User: The target is a Gp49-like PF05973 family protein from Eubacteriales.

Target sequence: MYNIYFYKDKDGKEPVAEYIIGLSDKKDKDSRIKLNKIRDYIKVLSEYGTKAGEPYLKHLDGDIWELRPLRDRILFVGWKNGSFVLLHQFMKKTQKTPKREIEKAKRELSDLIERGMNYE

Starting binder sequence: MSEDEEVEELVEYAKRLKKRPKKLTFSKFFNEYLKYSDKPGSGQSGSAFAAFLRLAILFIRRQR

A model of the two together, with the target as the first chain:
């Protein structure tokens, strides 16, 4: 199994974790469905890594991958010691992932590398 | 197992994680959930997962 970590920025914010927490605080059916799909897709990533392939996940650019639960997109990278780091979430609006989201994920990865985050 | 029993089992599991001496992070809680949810016969419902997350958040925010 691959360990799953949640990116934490320099201000201590965890974009993906906060999104998941926000969904869990709601009782409506749509939020529940989104939450369960995100869990299921993260379990697939943890169990199979990137070998899971479509429809679960897709390579985007360089080190950046995306997890595809329903209309949510979660950008992630491989990390050391058999792990992945989930960087941030956005909602799908078009077929192609917007360039701005990929560039944001690259900045998050650069921040992760620069600060030498250890998730042990 | 019923949905209510599944919630109760997960809540007890989360309480045992809290008793560990190391400070818990969201990542550690979530990875422990993933390991737990792979057990045979543990077919986790959305209600149980949501309850586990709410409890984990409460534990994490009350740590100092």
């Amino acid at each position: 199994m691959y360990n799953i970590y949640f990116y934490k920025d320099k201000d201590g914010k965890e974009p993906v974790a906060e999104y998941i927490i926000g969904l869990s605080d709601k009782k409506d059916k749509d939020s529940r469905i989104k939450l369960n799909k995100i869990r299921d897709y993260i379990k697939v990533l943890s169990e199979y890594g990137t070998k899971a392939g479509e429809p679960y996940l897709k390579h985007l650019d360089g080190d950046i991958w995306e997890l595809r639960p329903l209309r949510d997109r979660i950008l992630f990278v491989g990390w050391k010691n058999g792990s992945f780091v989930l960087l941030h979430q956005f909602m799908k609006k078009t077929q192609k992932t917007p360039k701005r989201e990929i560039e944001k994920a690259k900045r998050e990865l650069s921040d992760l590398i620069e600060r030498g985050m250890n998730y042990e | 197992m019923s949905e209510d029993e599944e919630v109760e089992e997960l809540v007890e599991y989360a309480k045992r994680l809290k008793k560990r001496p190391k400070k818990l992070t969201f990542s550690k809680f979530f990875n422990e959930y993933l390991k737990y949810s792979d057990k045979p016969g543990s077919g986790q419902s959305g209600s149980a997962f949501a309850a586990f997350l709410r409890l984990a958040i409460l534990f994490i925010r009350r740590q100092r």

Advisor: Every structure and outcome here is a computed prediction, untested by experiment.

User: The first mutation is Phe49 to Glu, in the binder's third helix, where the ring rests against the target's Leu35 and Arg39. Is predicted binding stronger or weaker than with the starting design as the reference?

Advisor: Weaker. The model finds no reliable placement for the mutant. Glutamate could in principle pair with arginine, but it probably cannot replace a broad nonpolar face against leucine and the arginine's hydrocarbon stem.

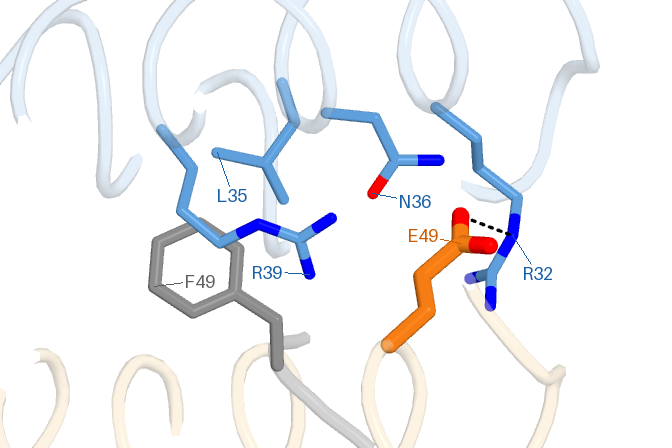
Phe49 to Glu near the target's Leu35 and Arg39, with the old side chain gray, the new one orange and target residues blue. Throughout, dashed lines are the polar contacts of just the one model drawn; the text goes by what most predictions agree on, which may be fewer bonds.

User: Ser27, in the binder's second helix, touches the target's Tyr5 and hydrogen bonds to its Phe6 backbone. How does Ser27 to Trp look for binding?

Advisor: Poor; predicted binding deteriorates. No dependable docked arrangement emerges. Tryptophan may be too bulky for a position so close to the target's strand.

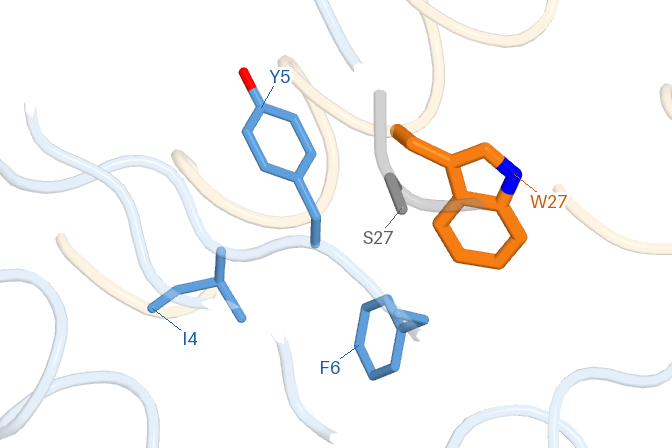
Ser27 to Trp, overlaid on the earlier design's pose, beside the target's Ile4, Tyr5 and Phe6.

User: Lys28, next along, makes no consistent contact with the target. Does Lys28 to Met send predicted binding up, down or leave it flat?

Advisor: Down. The mutant's position on the target becomes uncertain, and no lost contact explains why.

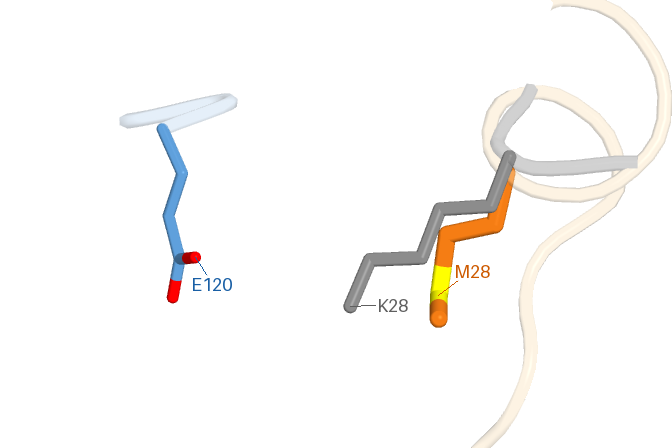
Lys28 to Met, with the target's Glu120.

User: Leu34, in the second helix, lies against the target's Lys43. What is the impact of Leu34 to Phe?

Advisor: Predicted binding strength increases, and this mutant becomes the reference. The ring reaches the target's Ile42 and Ser46 as well as Lys43, probably filling the space more fully. The binder's Phe26 and Phe30 also gain contact with target Ile20, and its Ala50 with Arg32, although its Tyr33 and Gln44 let go of Arg39.

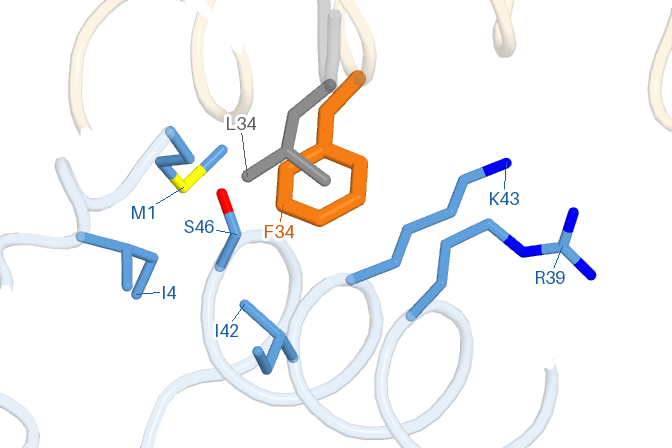
Leu34 to Phe among the target's Ile42, Lys43 and Ser46.

User: Gly46, in the third helix, only grazes the target's Arg32, Asn36 and Arg39. Can Gly46 to Val out-bind the reference?

Advisor: No, it roughly ties in the prediction, so Gly46 stays. Valine nestles against the target's Arg32, Leu35 and Asn36, and the binder's Tyr33 and Gln44 recover Arg39. However, the recently gained contacts with target Ile20 and from binder Ala50 disappear, so gains and losses may cancel.

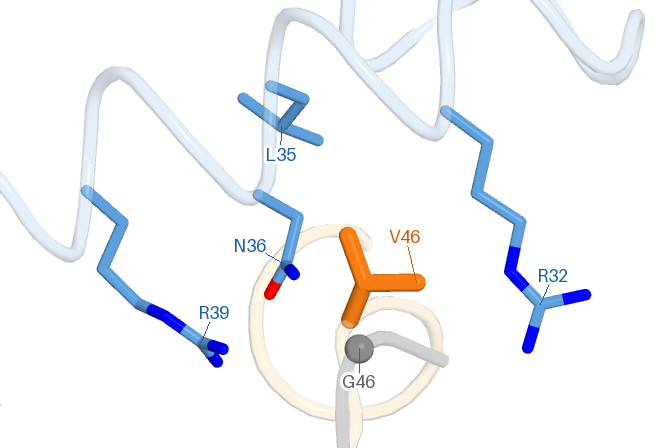
Gly46 to Val beside the target's Arg32, Leu35, Asn36 and Arg39.

User: Back to the binder's Phe49, against target Leu35 and Arg39. Is Phe49 to Lys predicted to be stronger or weaker?

Advisor: Much weaker, with no trustworthy bound structure. Lysine removes the ring and brings a positive charge toward the target's arginine. Since glutamate also fares poorly, losing the ring is likely the shared problem.

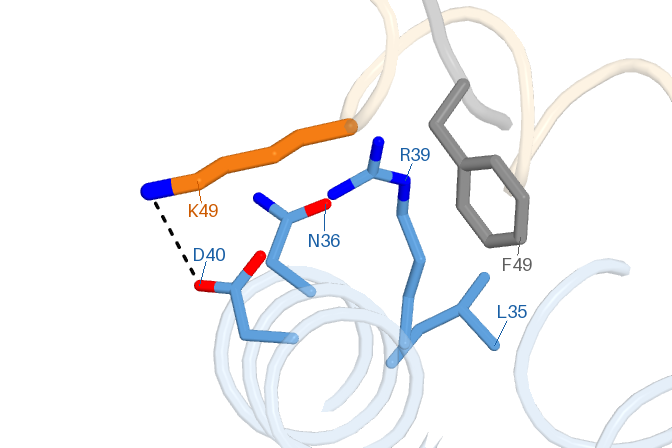
Phe49 to Lys near the target's Leu35, Asn36 and Arg39.

User: Asp38, in the second helix, forms a salt bridge with the target's Lys43 but sits near its like-charged Glu47. How does Asp38 to Leu look?

Advisor: Very poor; predicted binding deteriorates sharply, and the model cannot settle on a pose. Leucine removes both attraction and repulsion, so the salt bridge seems to outweigh the nearby clash of charges.

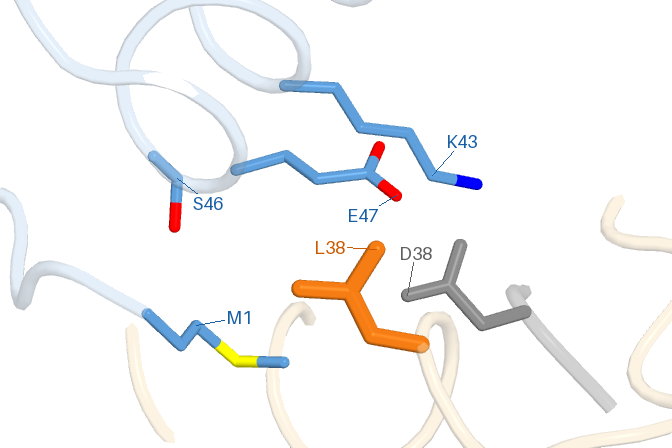
Asp38 to Leu, with the target's Lys43, Ser46 and Glu47.

User: Pro21 sits in a binder loop, with no lasting target contact. Up, down or flat for Pro21 to Tyr?

Advisor: Up, in the prediction, and Tyr21 joins Phe34 in the reference. The tyrosine has no lasting target contact either. Elsewhere, binder Asn31 settles against target Ile4 and binder Tyr33 against Arg39, while binder Ser27 loses its hydrogen bond and Ala50 leaves target Arg32. Replacing a rigid proline may let the helices adjust, but the contacts give no clear explanation.

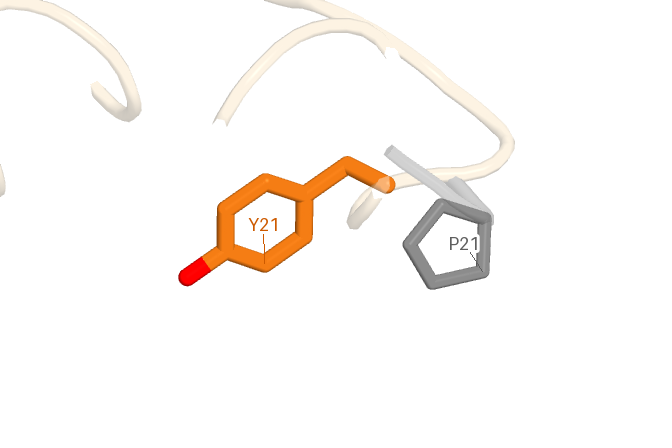
Pro21 to Tyr, with no target residue close enough to draw.

User: The binder's Ser27 now just touches target Tyr5. What does Ser27 to Glu do to binding?

Advisor: Predicted binding strength decreases. Glutamate contacts the target's Tyr5 and Phe6 but also approaches its negatively charged Glu14. Repulsion may contribute, and together with the tryptophan result this suggests that the position prefers a small side chain.

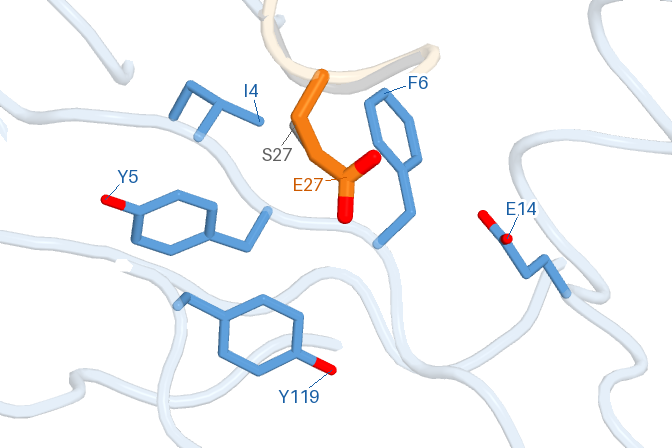
Ser27 to Glu near the target's Tyr5, Phe6 and Glu14.

User: The binder's Phe34 covers target Ile42, Lys43 and Ser46. Can Phe34 to Glu out-bind the reference?

Advisor: No, it is predicted to fall far short, and no convincing complex forms in the model. Despite the nearby lysine, this site appears to want nonpolar bulk: phenylalanine does best, leucine less well and glutamate poorly.

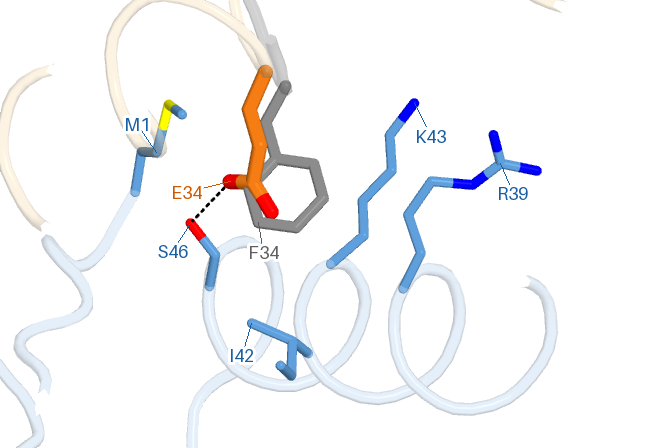
Phe34 to Glu among the target's Ile42, Lys43 and Ser46.

User: Phe49 to Tyr adds a hydroxyl to the binder ring that meets target Leu35 and Arg39. Stronger or weaker?

Advisor: Much weaker, as modelled. Tyrosine keeps both contacts and binder Ser27 regains its bond to the target's Phe6 backbone, while binder Phe34 slips off target Ser46. Those shifts hardly explain so large a drop. The hydroxyl may be costly to bury, which would fit all three replacements being more polar than phenylalanine.

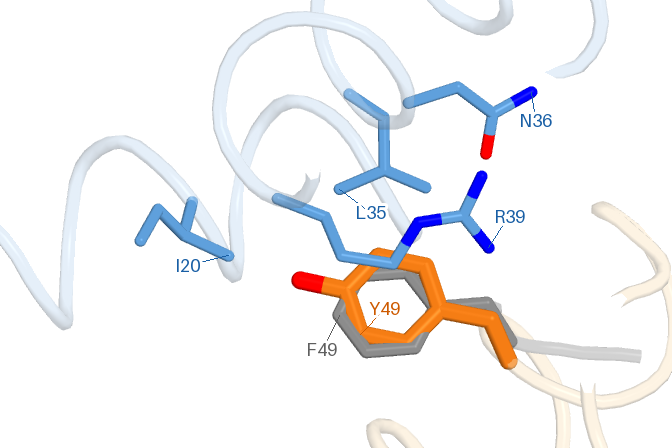
Phe49 to Tyr near the target's Ile20, Leu35 and Arg39.

User: Arg54, in the third helix, hydrogen bonds to the backbone of the target's Ser24. How does Arg54 to Gln look?

Advisor: Promising: predicted binding improves, and Gln54 is carried into the reference. Glutamine hydrogen bonds to the target's Ile21 backbone and to Ser24, while lying against Ser24 and Asp25. Binder Ser37 also gains a backbone hydrogen bond with target Lys43. The shorter, neutral amide probably fits this stretch of target helix more snugly.

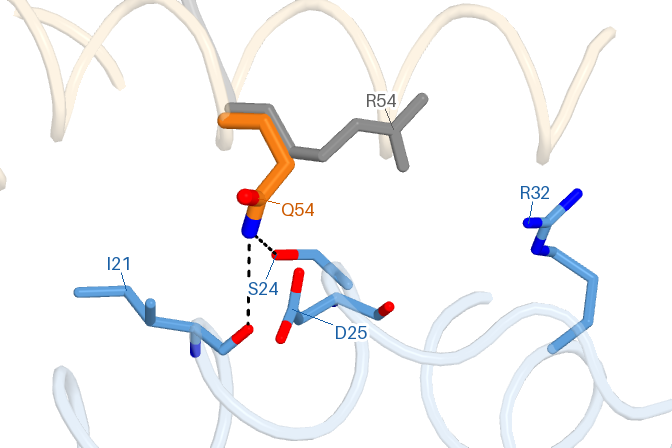
Arg54 to Gln beside the target's Ile21, Ser24 and Asp25.

User: In this reference, binder Gly46 still only brushes target Arg32, Asn36 and Arg39. Up, down or flat for Gly46 to Val now?

Advisor: Flat; predicted binding is about the same, and glycine stays. Valine again meets the target's Arg32, Leu35 and Asn36. Binder Tyr33 and Gln44 gain hydrogen bonds to target Arg39, but binder Ser37 loses its new backbone bond. It looks like another even trade.

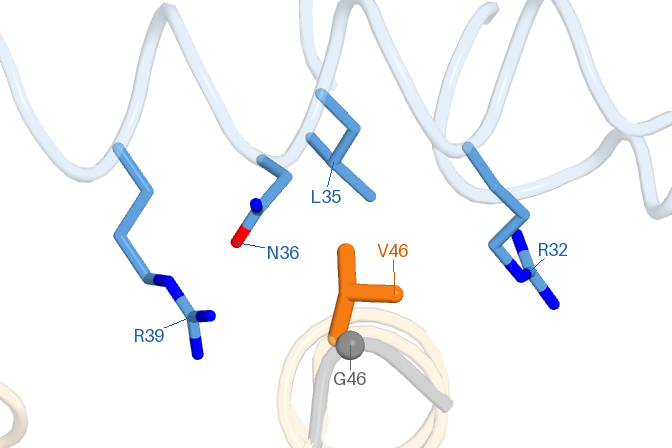
Gly46 to Val, with the target's Arg32, Leu35, Asn36 and Arg39.

User: Gln44, in the loop between the binder's second and third helices, currently has no stable target contact. What is the impact of Gln44 to Val?

Advisor: Computed binding strength decreases. Val44 makes a backbone hydrogen bond with target Arg39, but binder Ser37 loses a hydrogen bond to Lys43, Asp38 its salt bridge, and Gln54 its bond to target Ile21. The branched side chain may reshape the loop and disturb these links.

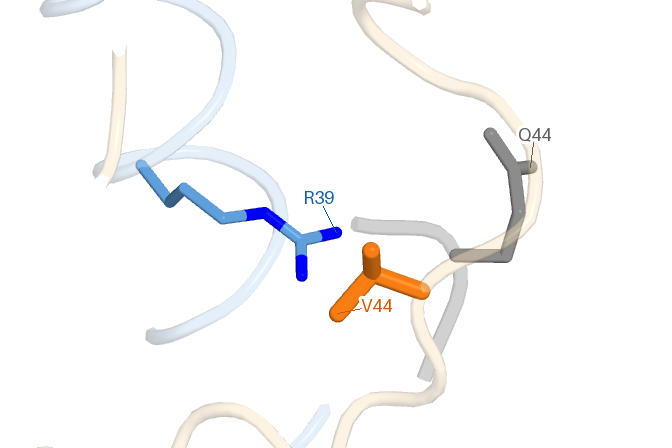
Gln44 to Val near the target's Arg39.

User: The binder's Lys28 now lightly brushes target Glu120. Can Lys28 to Trp out-bind the reference?

Advisor: No, it falls short in the prediction. Tryptophan finds no regular partner, and binder Gln54 loses its bond to target Ile21. Both nonpolar replacements do worse, so lysine may help through long-range attraction or by suiting an exposed position, though the contacts do not settle this.

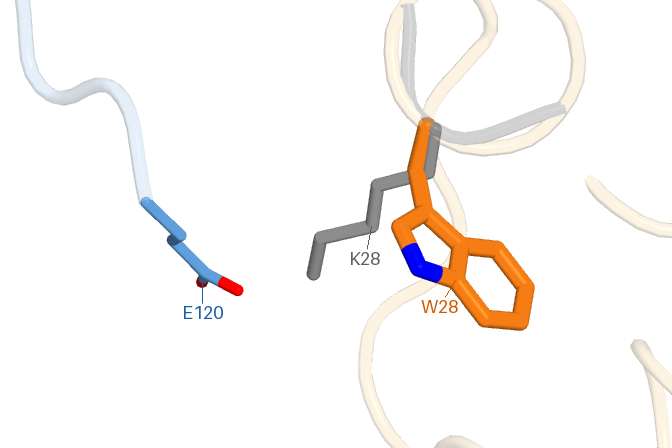
Lys28 to Trp, with the target's Glu120.

User: Ala50, in the third helix, sits against the target's Ser24. Is Ala50 to Glu stronger or weaker?

Advisor: Much weaker in the prediction, even though glutamate forms a salt bridge with target Arg32 and a hydrogen bond with Asn36. Binder Tyr33 also gains a bond to target Arg39, and Leu53 reaches Leu35. Meanwhile, binder Phe30 loses target Ile42, Phe34 loses Ser46, and Gln54 loses its bond to Ile21. The longer side chain probably shifts the binder out of its close fit.

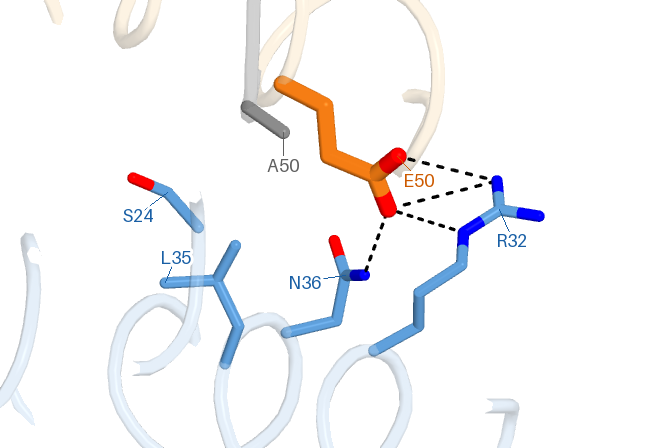
Ala50 to Glu among the target's Ser24, Arg32, Leu35 and Asn36.

User: Asn31, in the second helix, leans on the target's Ile4 and hydrogen bonds to its backbone. How does Asn31 to Ser look?

Advisor: Very poor; predicted binding deteriorates greatly. Ser31 keeps no consistent contact, apparently being too short to reach the strand. Binder Ser27 picks up a bond to the target's Ile4 backbone, but Phe34 loses target Ser46, Ser37 its backbone bond with Lys43, and Gln54 its bond to Ile21.

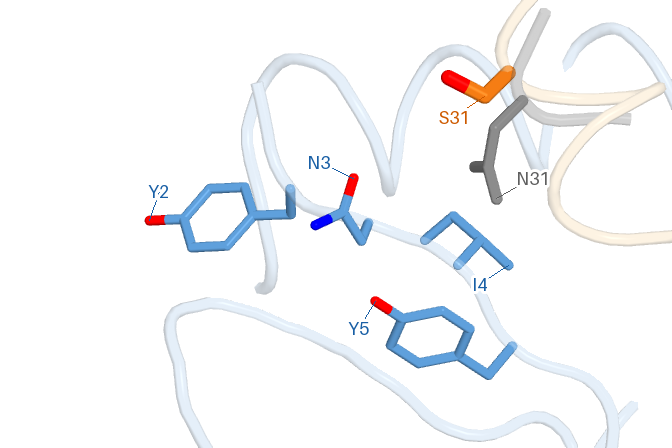
Asn31 to Ser beside the target's Asn3, Ile4 and Tyr5.

User: Ser47, in the third helix, makes only glancing contact with the target's Arg32. Up, down or flat for Ser47 to Asp?

Advisor: Down, by the prediction. Aspartate forms a salt bridge with that arginine, but binder Ser37 loses its backbone bond with target Lys43, and Gln54 its bond to Ile21. As at binder position 50, pairing with target Arg32 seems to cost more elsewhere than it gains.

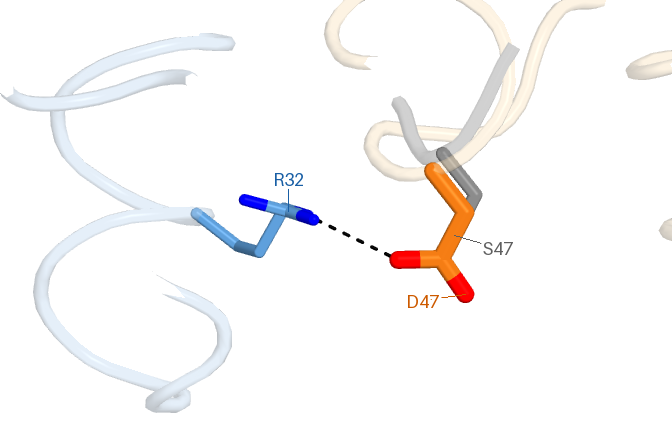
Ser47 to Asp near the target's Arg32.

User: Which design comes out best overall?

Advisor: The one combining Pro21 to Tyr, Leu34 to Phe and Arg54 to Gln. It is predicted to bind far better than the start, with a confidently modelled interface.

Final sequence: MSEDEEVEELVEYAKRLKKRYKKLTFSKFFNEYFKYSDKPGSGQSGSAFAAFLQLAILFIRRQR

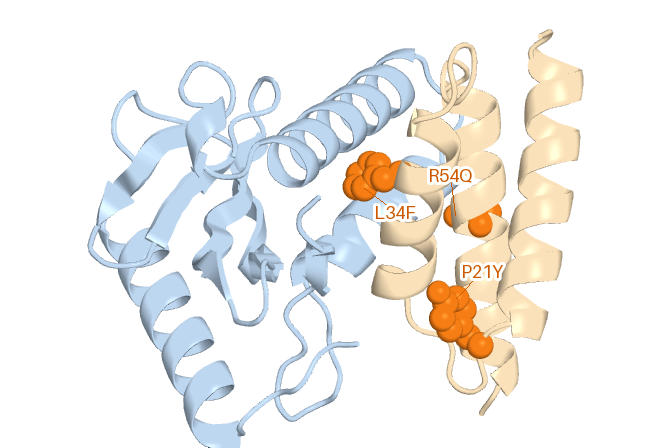
The whole final complex, with the target pale blue, the binder pale orange and the side chains that differ from the start as orange spheres.

User: What does this target want from a binder?

Advisor: The predictions favor a nonpolar core carried by the binder's second and third helices. Phe26 and Phe30 cover the target's Phe6 and Ile20, and Leu53 and Ile57 meet its Ser24 and Ile21, though no mutant tests these positions. Among the residues tried, phenylalanine is preferred at binder position 34, against target Ile42, Lys43 and Ser46, and at 49, against Leu35 and Arg39.

Around that core, they favor well-fitted polar groups: a small Ser27 beside the target's strand, Asn31 reaching its Ile4 backbone, Ser37 and Asp38 holding its Lys43, and Gln54 bonding to its Ile21 and Ser24. Binder position 50 does better as a small alanine, while 46 accepts glycine or valine. Tyr21, Lys28 and Gln44 are also preferred in the binder, for less clear reasons.

They disfavor charge in place of the rings at binder positions 34 and 49, even an added hydroxyl at 49, larger side chains at 27, and nonpolar replacements at 28, 38 and 44. Acidic residues at 47 or 50 are also best avoided: both form a salt bridge with target Arg32, yet both lower predicted binding.